# Substitutions in a minibinder against an acyl carrier protein

The target was an acyl carrier protein from Pseudoalteromonas.

Target sequence: MLDSTFENVSTKLCQFIAQSYLDDEEQILPNTPIIKLNILDSASIFDVVEFIHREFSVRLPVLEIHPDNFNSVQVLSELVYRQFSKEVEQ

Starting binder sequence: SRKAIKKVLSKMARYYGADVEIIEELPSDNPYISRYKALMTPKDGSEPLILYISLIAQQGAEVTDEIYQKEKAIQEELAKKASPNELYLIFIN

Predicted complex (target, then binder):
Amino acid sequence: MLDSTFENVSTKLCQFIAQSYLDDEEQILPNTPIIKLNILDSASIFDVVEFIHREFSVRLPVLEIHPDNFNSVQVLSELVYRQFSKEVEQ
Amino acid sequence: SRKAIKKVLSKMARYYGADVEIIEELPSDNPYISRYKALMTPKDGSEPLILYISLIAQQGAEVTDEIYQKEKAIQEELAKKASPNELYLIFIN
């Protein structure tokens, strides 16, 4: 995996969240406060979790499913990247 | 509310491949926090987990954050004494 893997995760998460929960022309940035702006709620978090599993083959542990990890795509991407490194190793 | 927690638990059950059952509703002195005890039984035979779930009703960014930080601090203290099969979860709805 190249160092740009993190940027790919971040870009795809921003695209998915914007496409799923915002109007067609709206965008979010990695630092957009997606919980505080009520872009994501308790149920939509699991839609994002399913996307992460489908797109990156990363299964987030249940303990990681809390608002602090979903505050922004930046934070969420860091979590995904950390889990991705674990899933690639035995 | 019961509708909100059932929606969350239904999605959690689907994602983790488990049965999730509400065991009881726990006391709360904050009208914007609902607390639940639930049992998560993975279908793959993994050990069941007891879930203590706090569901916070959205009240605007600043007020919700204050409620969240206070509830998170309570859960962190309880988690220090929790058994390995007990998990504390918190959601904002």

All structures and binding outcomes described here were computed by a predictive model rather than measured.

## 1. T64Y

T64Y was predicted to be helpful, and the mutant became the working design. Thr64, in the binder's second helix, had made no lasting contact, whereas tyrosine just reached target Ile35 and Pro67. Elsewhere, binder Val8 gained packing against target Ala43 and Phe46, although binder Asn93 lost its hydrogen bond to target Ser42. The ring's own contacts were so light that the benefit may have been indirect.

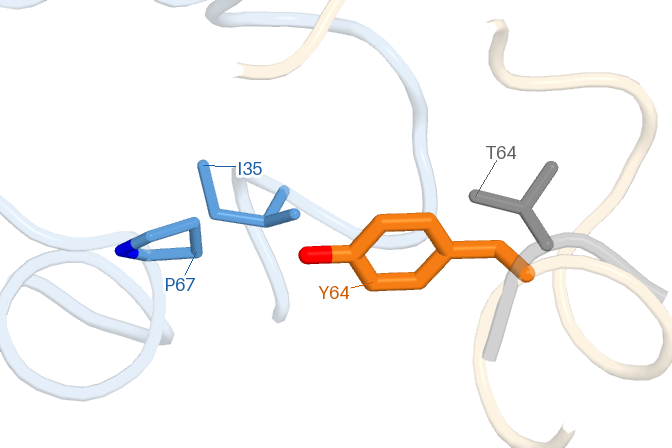
T64Y is shown with the old side chain in gray, the new one in orange, and target Ile35 and Pro67 in blue. These views use one predicted model apiece and draw its polar contacts as dashes; the text counts only contacts that most of the models share.

## 2. K11L/I90V/F91Y

Predicted affinity decreased sharply with K11L/I90V/F91Y, which was not kept. In the binder's first helix, leucine preserved the packing of Lys11 against target Ala43 and Phe46 but could not form its salt bridge to target Asp47. In the fourth strand, Val90 remained marginal to the interface, while Tyr91 lay against target Phe46 and Ile65 instead of Ser42 and Phe46. The lost charge pair was a plausible cause, though it was not isolated.

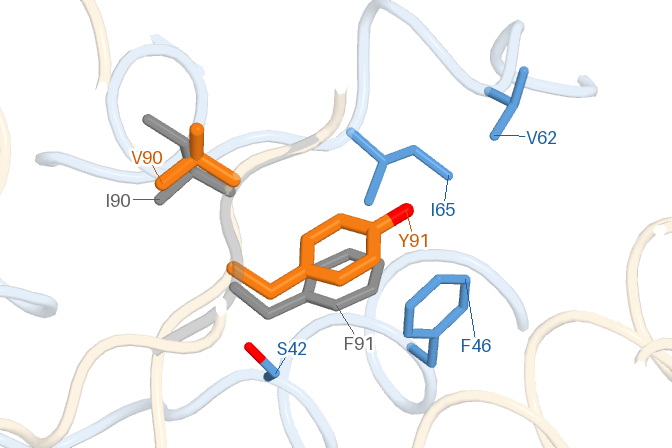
F91Y and I90V are shown with target Ser42, Phe46, Val62 and Ile65.

## 3. K7P

K7P was predicted to be harmless but offered no gain, so the working design stood. Binder Lys7 had rested against target Ala43; proline gave up that contact, and a salt bridge from binder Asp65 to target Lys36 also disappeared. Neither seemed essential. Proline often disrupts helices, but it may have been accommodated this early in the first helix.

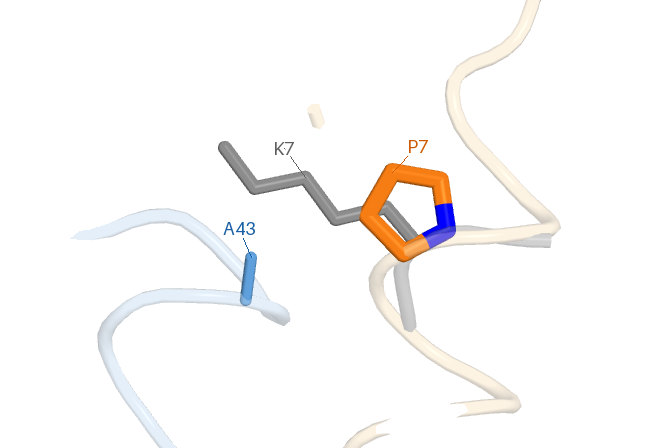
K7P is shown with target Ala43.

## 4. F91D

The F91D mutant was predicted to bind far worse and was discarded. Binder Phe91 had packed against target Ser42 and Phe46, but aspartate reached only Ser42, and binder Val8 also lost contact with Phe46. A short, charged side chain was probably a poor replacement for a ring beside this aromatic surface.

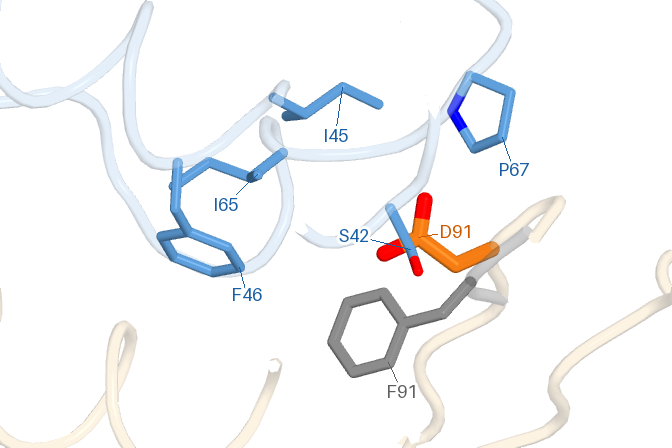
F91D is shown with target Ser42, Ile45, Phe46, Ile65 and Pro67.

## 5. S34D/Q58R/I92F

S34D/Q58R/I92F was predicted to be advantageous and joined T64Y in the working design. Binder Phe92 retained the isoleucine's packing against target Ile35 and Asp41 and its backbone hydrogen bonds to target Ser42, while the larger ring also reached Leu40, Ile45 and Pro67. In a binder loop, Arg58 kept the glutamine's hydrogen bonds to target Asn38 and the Ile35 backbone, and added one to the Leu40 backbone. Binder position 34 made no persistent contact in either form. Fuller nonpolar packing and added hydrogen bonding could both have contributed.

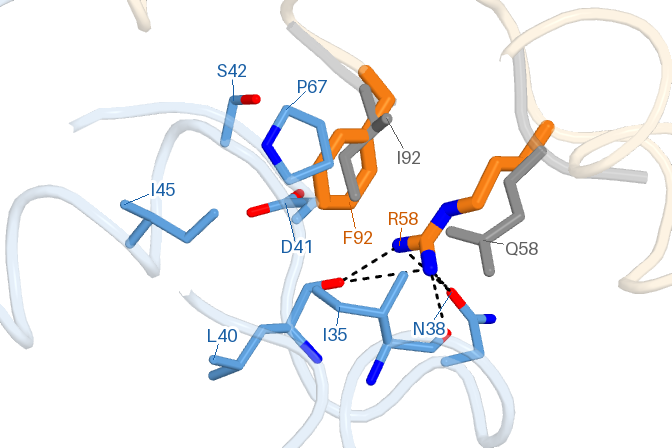
I92F and Q58R are shown with target Ile35, Asn38, Leu40, Asp41, Ser42, Ile45 and Pro67.

## 6. V8W/R58T/L89Y

By the model, V8W/R58T/L89Y was much less likely to bind, and it was set aside. Binder Thr58 lost all the contacts of the longer arginine. Binder Trp8 and Tyr89 gained hydrogen bonds to the target backbone at Ser42 and Val62, respectively, but binder Phe91 no longer lay against target Phe46. Either the detached loop residue or crowding by the new rings could have outweighed those bonds.

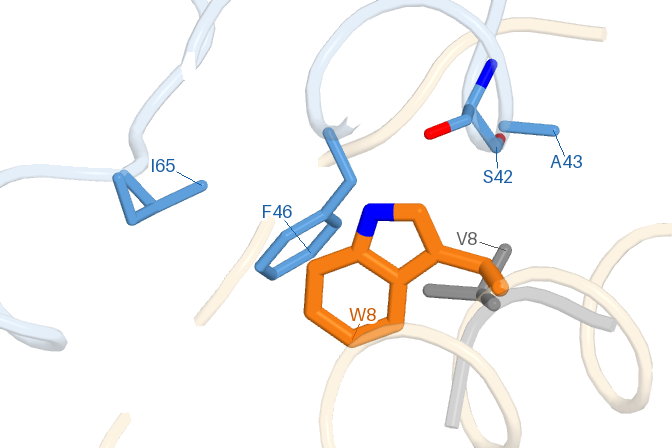
V8W is shown with target Ser42, Ala43, Phe46 and Ile65.

## 7. E76K/L87V

Predicted affinity increased with E76K/L87V, and both substitutions were carried forward. Binder position 76, in the second helix, had no stable target contact before or after. In the fourth strand, Leu87 had packed against target Leu63, whereas valine only grazed Val62 and Leu63. Binder Met40 gained contact with target Val62, and binder Phe92 lost contact with target Leu40. These changes did not readily explain the improvement.

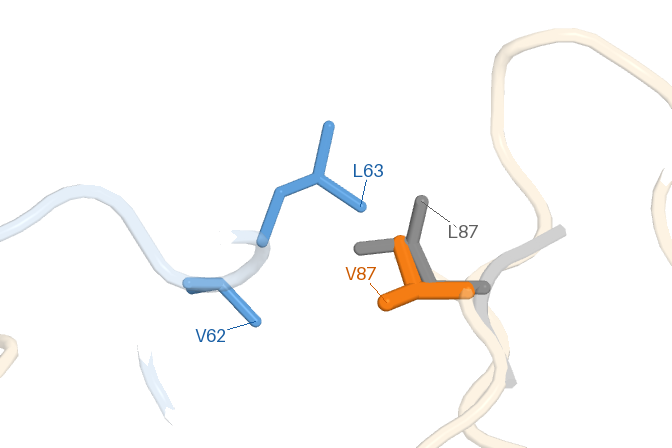
L87V is shown with target Val62 and Leu63.

## 8. K11A/F92T

K11A/F92T was predicted to be severely damaging and was not adopted. Binder Ala11 still met target Phe46 but lost Ala43 and the salt bridge to Asp47. Binder Thr92 kept its backbone hydrogen bonds to target Ser42 and its contact with Pro67, but no longer covered Ile35, Asp41 or Ile45. Backbone pairing apparently could not compensate for the combined side-chain losses.

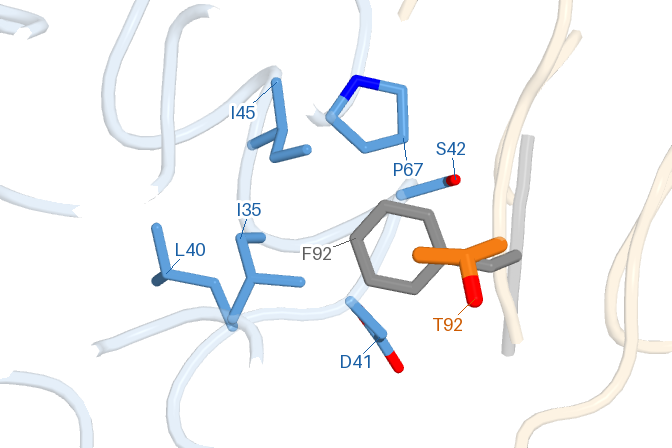
F92T is shown with target Ile35, Leu40, Asp41, Ser42, Ile45 and Pro67.

## 9. Y64T

The reversion Y64T was predicted to be harmful, so tyrosine stayed. Threonine lost the glancing contacts with target Ile35 and Pro67, and binder Val8 lost its packing against target Ala43 and Phe46. This mirrored the first mutant and supported the inference that Tyr64 helped to seat the binder's first helix.

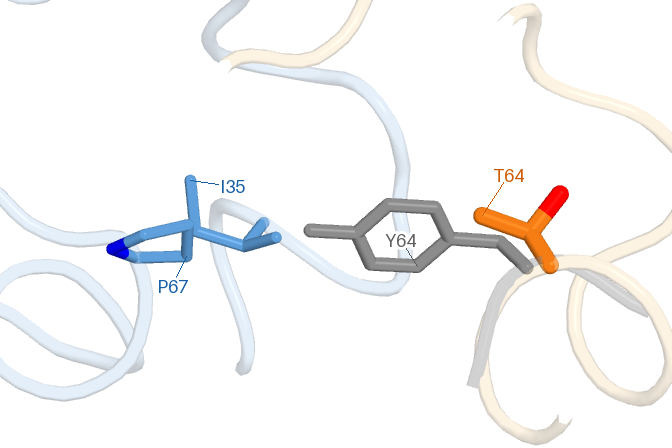
Y64T is shown with target Ile35 and Pro67.

## 10. Y16H/R58K

Y16H/R58K left predicted affinity about the same, and the working design was retained. Binder Tyr16 had hydrogen-bonded to the target backbone from Leu60 to Val62 and packed against Pro61 and Val62; histidine kept only the Val62 packing. Binder Lys58 preserved hydrogen bonds to target Ile35 and Asn38, but not Leu40. The lost bonds seemed dispensable, unless new contacts, such as that of binder Tyr15 with target Ile65, offset them.

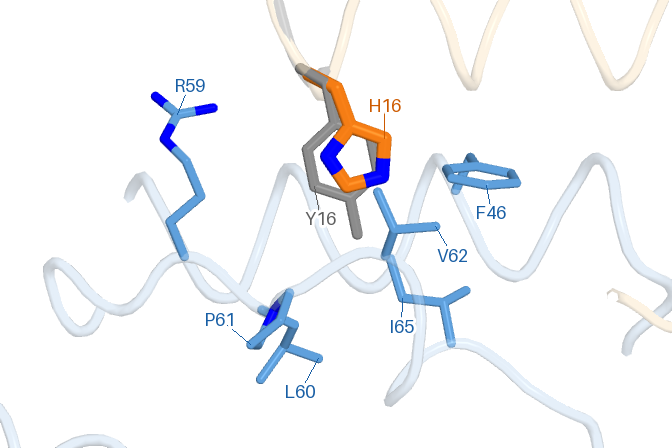
Y16H is shown with target Phe46, Arg59, Leu60, Pro61, Val62 and Ile65.

## 11. M12V/L89F/F91V

The M12V/L89F/F91V mutant was predicted to bind much worse and was dropped. Binder Val12 kept the methionine's contact with target Phe46 but fell short of Val62, which binder Phe89 touched more lightly than leucine had. Binder Val91 lost target Phe46, as aspartate had. This suggested that nonpolar character alone was insufficient at position 91, although the other substitutions may have shared the blame.

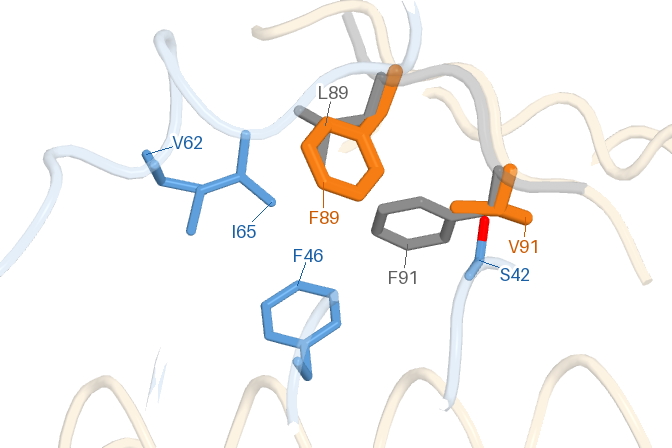
F91V and L89F are shown with target Ser42, Phe46, Val62 and Ile65.

## 12. K7M/F91P

K7M/F91P was predicted to be very harmful and was not kept. The binder could not be placed reliably on the target, so no new contacts could be assigned. Because binder position 7 had earlier tolerated change, F91P was the likelier cause: it removed the ring facing target Phe46 and introduced a backbone poorly suited to a strand.

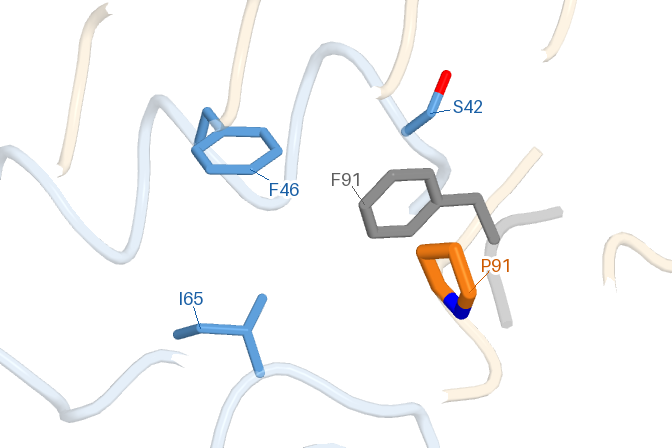
F91P is shown with target Ser42, Phe46 and Ile65.

## 13. K11P/I90D

With K11P/I90D, predicted affinity decreased greatly, and the working design stood. Binder Pro11 lost the salt bridge to target Asp47, and binder positions 7, 8 and 11 all lost contact with target Ala43, consistent with a distorted first helix. Binder Asp90 still lay against target Pro67, but a charge beside that nonpolar ring may have added a penalty.

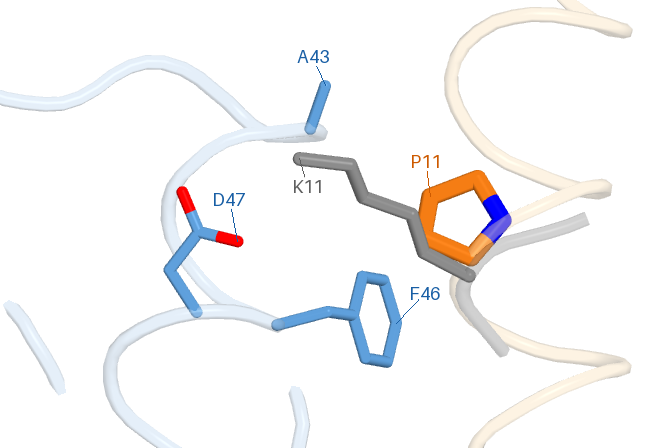
K11P is shown with target Ala43, Phe46 and Asp47.

## 14. K11A

K11A alone made the binder less likely to bind, by the model, and was rejected. Alanine kept contact with target Phe46 but lost Ala43 and the Asp47 salt bridge, while binder Val8 lost Phe46. Lysine probably served through both its aliphatic stem and its charged tip. The decline was smaller than for K11A/F92T on the same working design, implying that F92T had done damage of its own.

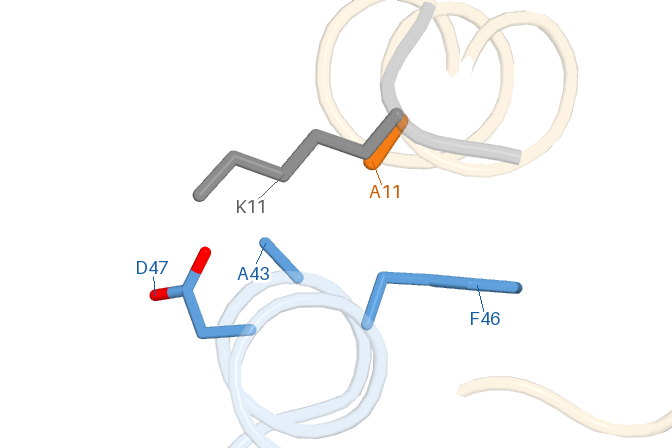
K11A is shown with target Ala43, Phe46 and Asp47.

## 15. V87I

V87I was predicted to be tolerated, without an advantage, and valine was retained. Binder Ile87 packed against target Val62 and Leu63, which valine had merely brushed. Extra nonpolar contact at this spot appeared to count for little.

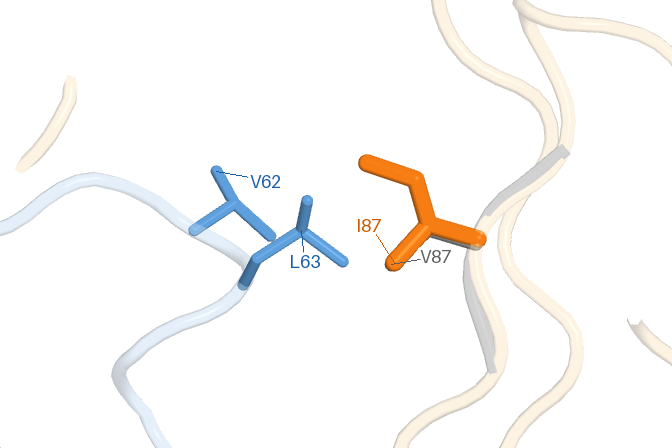
V87I is shown with target Val62 and Leu63.

## 16. F91Y

The F91Y mutant was predicted to bind about as well as the working design and did not replace it. Like phenylalanine, binder Tyr91 packed against target Ser42 and Phe46, suggesting that either ring could serve. This pointed toward K11L or I90V as the source of the second mutant's decline, although that mutant had a different parent.

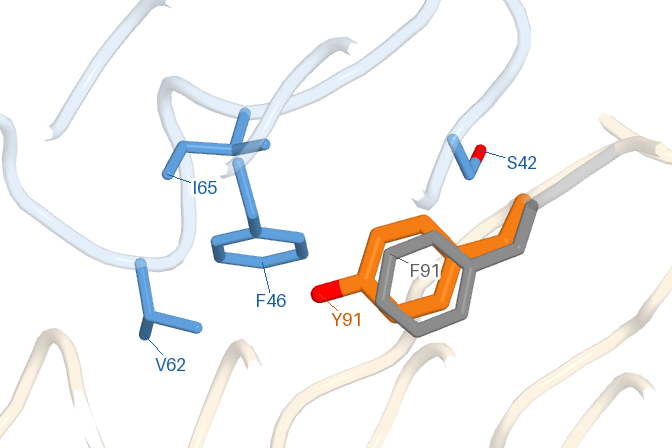
F91Y is shown with target Ser42, Phe46, Val62 and Ile65.

## The final design and the target's preferences

The best design overall was mutant 7, which carried S34D/Q58R/T64Y/E76K/L87V/I92F. It was predicted to bind far better than the starting binder, with a confidently modelled interface.

Final binder sequence: SRKAIKKVLSKMARYYGADVEIIEELPSDNPYIDRYKALMTPKDGSEPLILYISLIARQGAEVYDEIYQKEKAIQKELAKKASPNEVYLIFFN

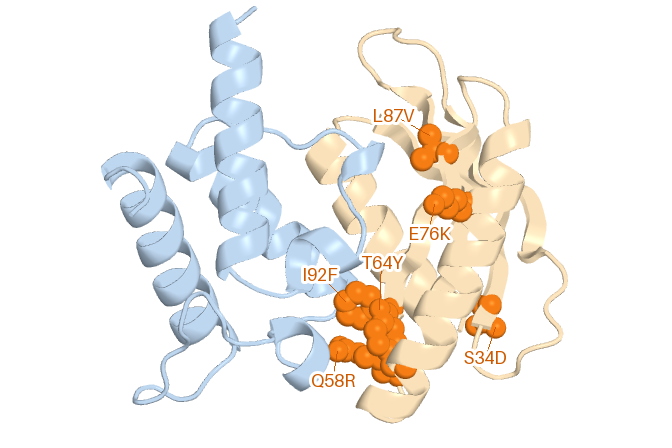
The final complex is shown with the target in pale blue, the binder in pale orange, and side chains that differ from the start as orange spheres.

The predictions favored a binder that covered the nonpolar surface around target Phe46 and Ile45 and paired with nearby polar groups. Binder position 91 called for an aromatic ring, phenylalanine or tyrosine, against target Phe46. Position 92 favored a large hydrophobic side chain spanning target Ile35, Ile45 and Pro67, with its backbone bonded to Ser42. Position 11 favored lysine, opposite target Asp47, and position 64 tyrosine over threonine. A long hydrogen-bond donor such as arginine or lysine appeared to suit position 58, near target Asn38, although it was never varied alone. Salt bridges from binder Arg14 and Lys72 to target Glu50 and Asp68, respectively, were present but untested.

Binder positions 7, 16 and 87 were more permissive. The predictions argued against aspartate at 91, alanine at 11 and threonine at 92. On the less direct evidence of combined substitutions, they also disfavored other nonaromatic residues at 91, proline at 11, and bulky rings at 8 and 89.